# Side-chain chemistry of a nanobody designed against GroES

Covering a protein surface where nonpolar and charged groups lie side by side requires a compromise: burying hydrocarbon is favorable, but stripping water from a charge is costly. The β-strands and loops of this site on GroES, the bacterial co-chaperonin, pose that problem for a nanobody (VHH).

Target sequence: MHVKPLNDRVVVKPKPREEKTKGGIFLPDTASKERPMEGEVIAVGPGRRADDGKLIPMSVKVGQHVLYAKYAGTEFKIDDEEYLILQEKDILGIIEGE

Starting nanobody: QVQLVESGGGLVQTGGSLRLSCAASGRTSGIIGMGWFRQAPGKEREFVSSILLRRGTTFYANSVKGRFTISRDNAKNTVYLQMNSLKAEDTAVYYCAALLEGAVSVDEPEEFDYWGQGTQVTVSS

All structures and binding outcomes here come from computation, not from experiment. Each design is compared with the template, the best sequence so far. Numbering is sequential along each chain and follows no antibody scheme. All mutations are in the binder.

## V106I

V106I, in CDR3, is predicted to be harmless but brings no gain, so the starting sequence remains the template. Neither version has a reliable placement on GroES, leaving the role of the extra carbon unknown.

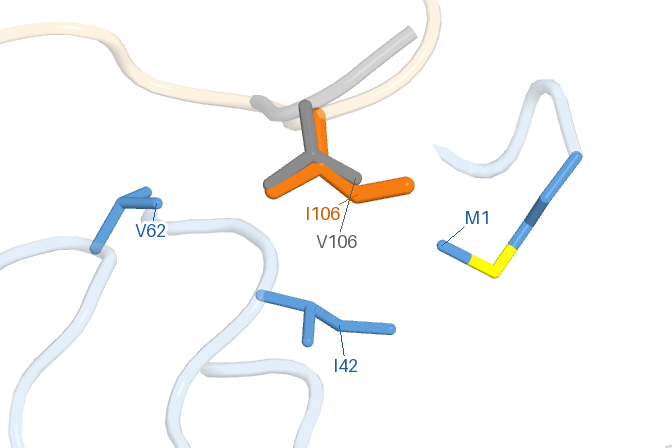
V106I with target Met1, Ile42 and Val62, showing the old side chain in gray, the new one in orange and target residues in blue. These views use one predicted model apiece and draw its polar contacts as dashes; a bond that most other predictions lack is treated as absent in the text.

## V106S

V106S is inferior by the score, and Val106 stays. Since isoleucine is tolerated, the position may prefer a nonpolar side chain to a small hydroxyl, but the binding geometry is too uncertain to suggest a partner.

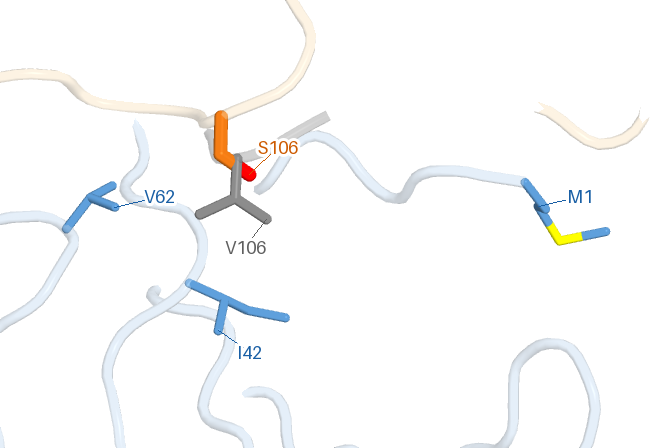
V106S with target Met1, Ile42 and Val62.

## R55Y

In CDR2, R55Y is expected to enhance affinity, and this design becomes the template. The previously unplaced nanobody now adopts a credible pose, with Tyr55 against target Lys13, Lys15, Pro16, Gly39 and Glu40. A neutral ring plausibly suits this patch because it can rest on proline and the lysine methylenes without the charge repulsion arginine might meet.

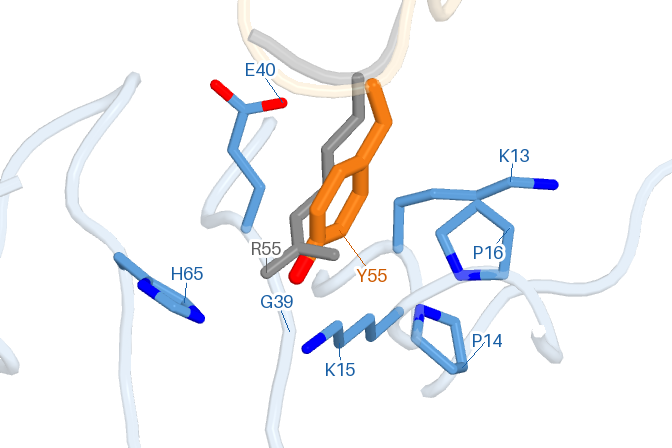
R55Y with target residues including Lys13, Lys15, Pro16 and Glu40.

## Y55K

Y55K is predicted to be harmful, so the template keeps tyrosine. The pose in which the ring meets the target's lysine-rich patch gives way to an uncertain placement. Both flexible cations thus fare worse here than tyrosine, although charge and shape cannot be separated as causes.

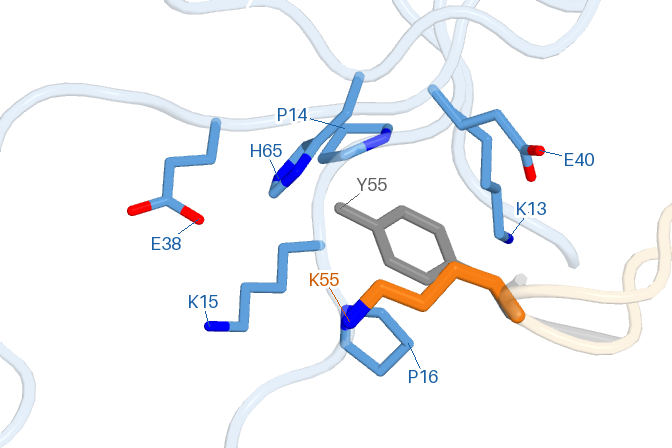
Y55K with target residues including Lys13, Lys15, Pro16 and Glu40.

## V104R

The CDR3 mutation V104R is superior by the score and is carried forward. Valine only grazes target Ala43, Val44 and Val62, whereas Arg104 forms a backbone-to-backbone hydrogen bond with Val44, a strand residue.

The pose also shifts. Binder Tyr55 now meets target His65, binder Thr57 hydrogen-bonds to Glu40, and binder Asn62 rests on Asp79. In exchange, binder Ile32 leaves target Gly63, and binder Arg54 loses its packing and salt bridge with Glu40. Valine has the same backbone groups as arginine, so the benefit may lie in this broader rearrangement.

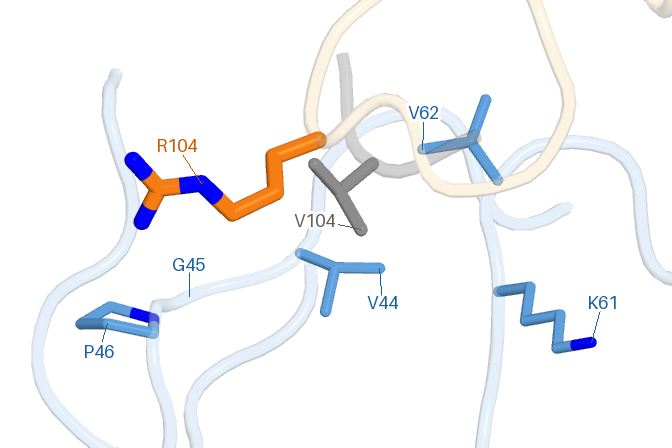
V104R with target Val44, Gly45, Pro46, Lys61 and Val62.

## I31T

I31T leaves predicted affinity about the same and is not adopted. Neither residue at this CDR1 position keeps a persistent contact with GroES, which probably explains why added polarity is tolerated.

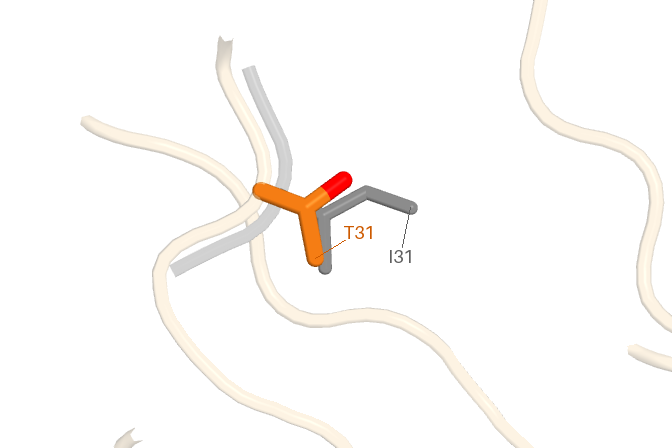
I31T, with no target residue near enough to be drawn.

## I32D

One position along, I32D is expected to reduce affinity, and isoleucine is retained. Ile32 lies against target Val62, which aspartate scarcely reaches. The binder framework also loses the contact of Asn62 with target Asp79 and the salt bridge from Lys65 to target Glu81. A carboxylate is costly to dehydrate and is probably a poor neighbor for valine.

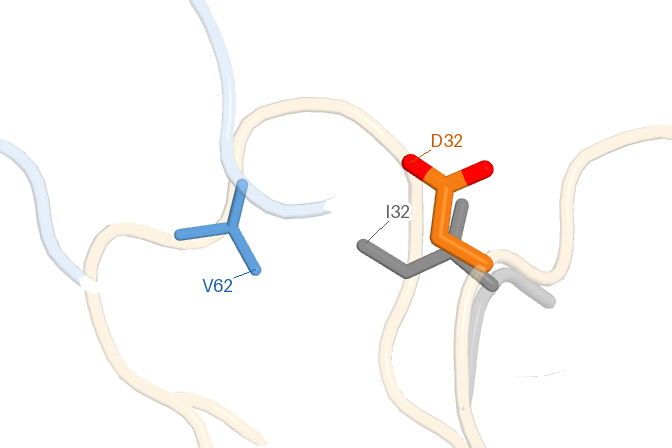
I32D with target Val62.

## R54S

The design with R54S in CDR2 is inferior by the score and is set aside. Arg54 only brushes target Gly97 and Glu98, and serine has no lasting contact. Lost attraction to the acidic C-terminus is possible, but such sparse contacts do not settle the cause.

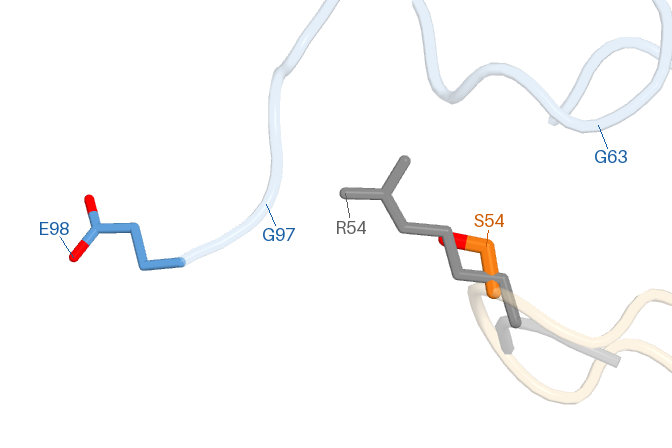
R54S with target Gly63, Gly97 and Glu98.

## F59L

F59L, also in CDR2, is predicted to be harmless, and with no gain the template keeps Phe59. The ring sits on target Ile42, while leucine sits on target Tyr83. Binder Leu52 and Thr57 also gain contacts with target Gly63 and Lys13, respectively. The two hydrophobic side chains appear to support different packing of similar value.

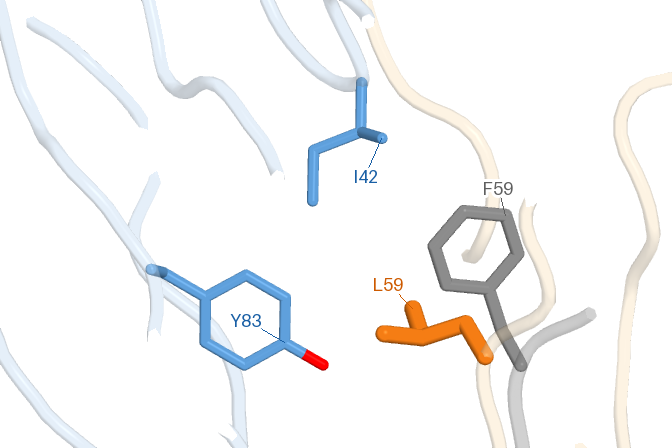
F59L with target Ile42 and Tyr83.

## R104T

R104T is predicted to be harmful, and Arg104 stays. Both residues make the main-chain hydrogen bond to target Val44, so that bond cannot explain the difference. With valine and threonine both falling short, the position may favor arginine's length or charge, or disfavor β-branching.

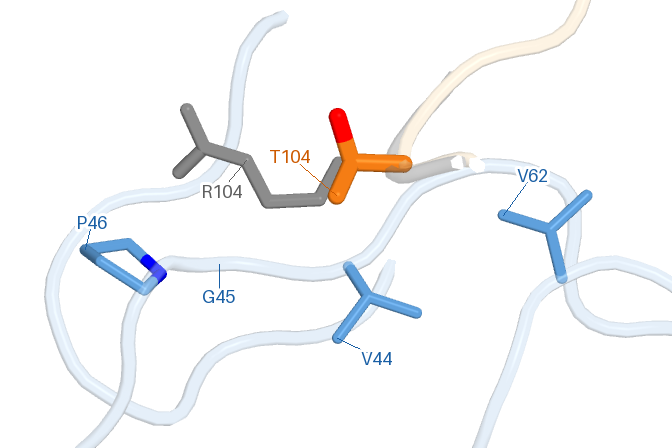
R104T with target Val44, Gly45, Pro46 and Val62.

## S105L

At the next CDR3 position, S105L is predicted to be helpful and enters the template. Serine makes only glancing contact with target Ile42, Ala43 and Val62, whereas leucine lies against target Lys4, plausibly using the lysine's hydrocarbon stem as a nonpolar surface.

Elsewhere, binder Asn62 trades its contact with target Asp79 for a hydrogen bond to the Met1 backbone. Binder Lys65 replaces a hydrogen bond to the Asp79 backbone with packing and a salt bridge to that residue, and binder Leu52 leaves target Glu40. These adjustments may contribute to the outcome.

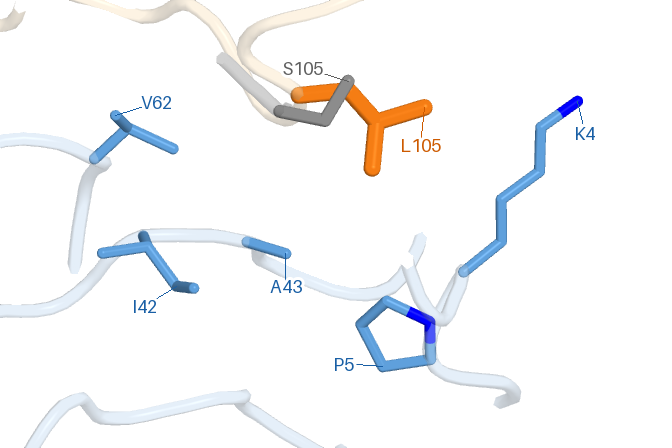
S105L with target Lys4, Pro5, Ile42, Ala43 and Val62.

## D107T

D107T, in CDR3, is expected to reduce affinity, leaving the template unchanged. Asp107 both touches target His2 and hydrogen-bonds to it, while threonine keeps only the packing. Losing the bond probably costs more than is recovered by the renewed contact of binder Leu52 with target Glu40.

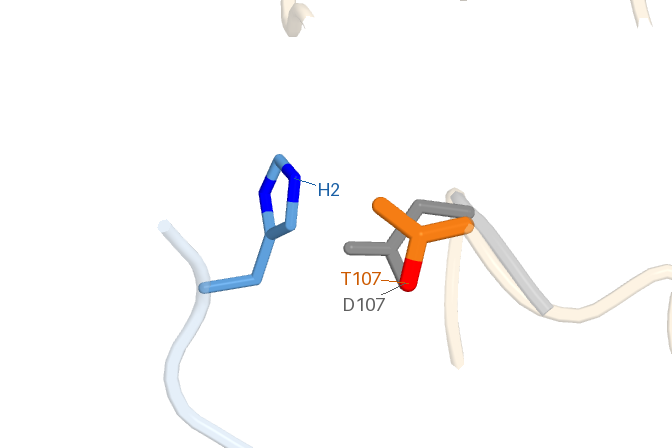
D107T with target His2.

## D107T and P109E

Together, D107T and P109E are superior by the score, and both are carried forward. Thr107 again contacts target His2 without the hydrogen bond, and neither proline nor glutamate at 109 steadily engages GroES. A salt bridge appears elsewhere, between binder Glu101 and target Lys61.

Comparison with D107T alone credits the gain to P109E, at least when Thr107 is present. Replacing proline may free CDR3 to reposition Glu101, or the added charge may offset the loss of Asp107. P109E is not tested by itself.

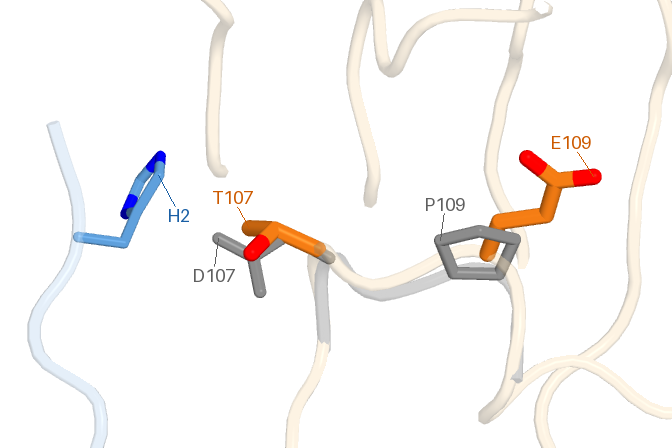
D107T and P109E with target His2.

## L105V

L105V is inferior by the score, so leucine remains. Valine still reaches target Lys4, but two hydrogen bonds disappear: binder Tyr55 to target His65, and binder Asn62 to the target Met1 backbone. Leucine outperforms both serine and valine, suggesting that its longer reach helps seat the wider interface.

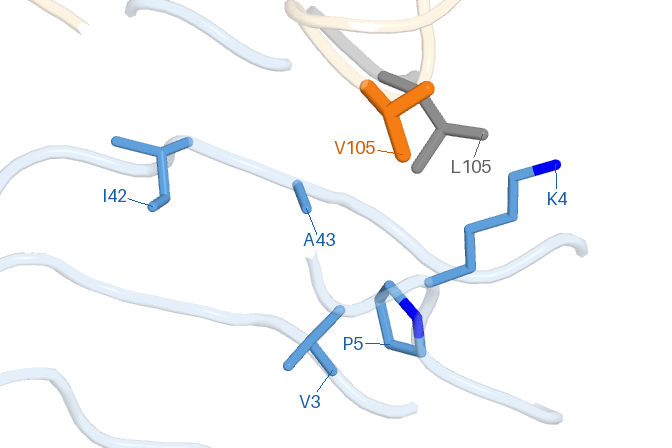
L105V with target Val3, Lys4, Pro5, Ile42 and Ala43.

## A103F

A103F, in CDR3, is predicted to be severely harmful and is discarded. Alanine lightly touches target Val62, while phenylalanine lies against target Lys61. Binder Tyr55, Thr57 and Glu108 lose, respectively, packing with His65, the hydrogen bond to Glu40 and packing with Lys4. New contacts from binder Leu52, Arg54 and Tyr55 to target Glu40, His65 and Lys15 evidently do not compensate. The bulky ring probably pushes the nanobody out of register.

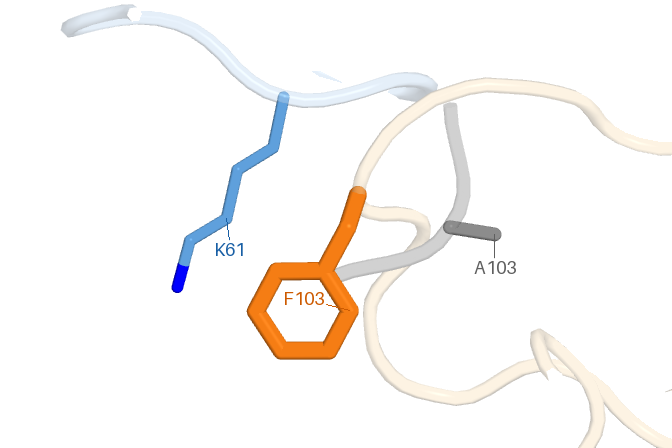
A103F with target Lys61.

## Y55L

With Y55L, expected affinity falls, and the template keeps Tyr55. Leucine preserves packing with target Glu40 and His65 and bonds to Glu40 through its backbone, but lacks tyrosine's hydrogen bond to His65. Also lost are the binder's Asn62 bond to Met1, Thr107 contact with His2 and Glu108 salt bridge to Lys4. Binder Leu52 gains contacts with target Glu40 and Gly63, and binder Arg54 bonds to the target Ile95 backbone. Tyrosine's advantage over leucine, lysine and arginine may come from combining a flat ring with a neutral hydrogen-bonding group.

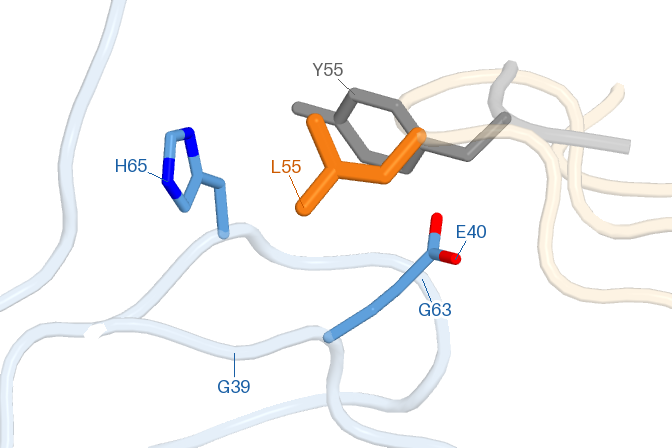
Y55L with target Gly39, Glu40, Gly63 and His65.

## The resulting nanobody

The best design carries R55Y, V104R, S105L, D107T and P109E. It is far superior to the start by the score, although its interface is modelled with only moderate confidence.

Final sequence: QVQLVESGGGLVQTGGSLRLSCAASGRTSGIIGMGWFRQAPGKEREFVSSILLRYGTTFYANSVKGRFTISRDNAKNTVYLQMNSLKAEDTAVYYCAALLEGARLVTEEEEFDYWGQGTQVTVSS

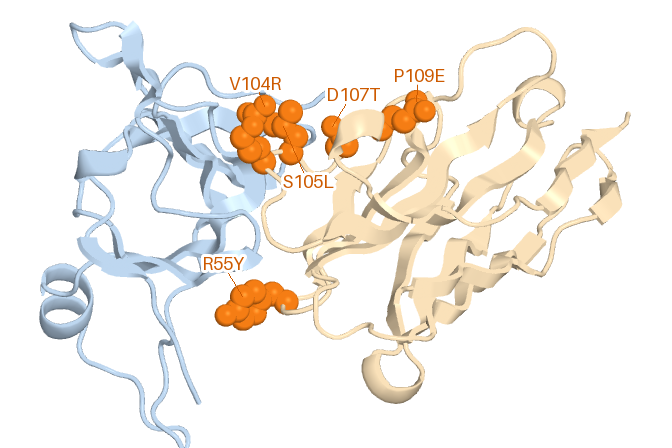
The whole final complex, with GroES in pale blue, the nanobody in pale orange and side chains that differ from the start as orange spheres.

## What this site asks of a binder

The predictions favor nonpolar cover for target Ile42 and Val62, supplied by binder Ile32, Leu52 and Phe59, with leucine tolerated at 59. Nearby, they favor tyrosine at 55 against target Glu40 and His65, accompanied by the hydrogen bond from binder Thr57 to Glu40.

In CDR3, they favor a small residue at 103, arginine at 104 and leucine at 105 against target Lys4. In the final model, Arg104 lies along target Val44 and Pro46 and hydrogen-bonds to the Val44 backbone. Thr107 is favored only in the company of Glu109.

Complementary polar groups complete the modelled interface. Binder Glu101, Glu108 and Lys65 pair with target Lys61, Lys4 and Asp79, while framework Tyr60 and Asn62 hydrogen-bond to target His2 and Met1. None of these binder positions is tested by mutation.

The predictions argue most strongly against aromatic bulk at 103. They also disfavor aspartate at 32, serine at 54 or 106, a cation or leucine at 55, and short β-branched side chains at 104 or 105.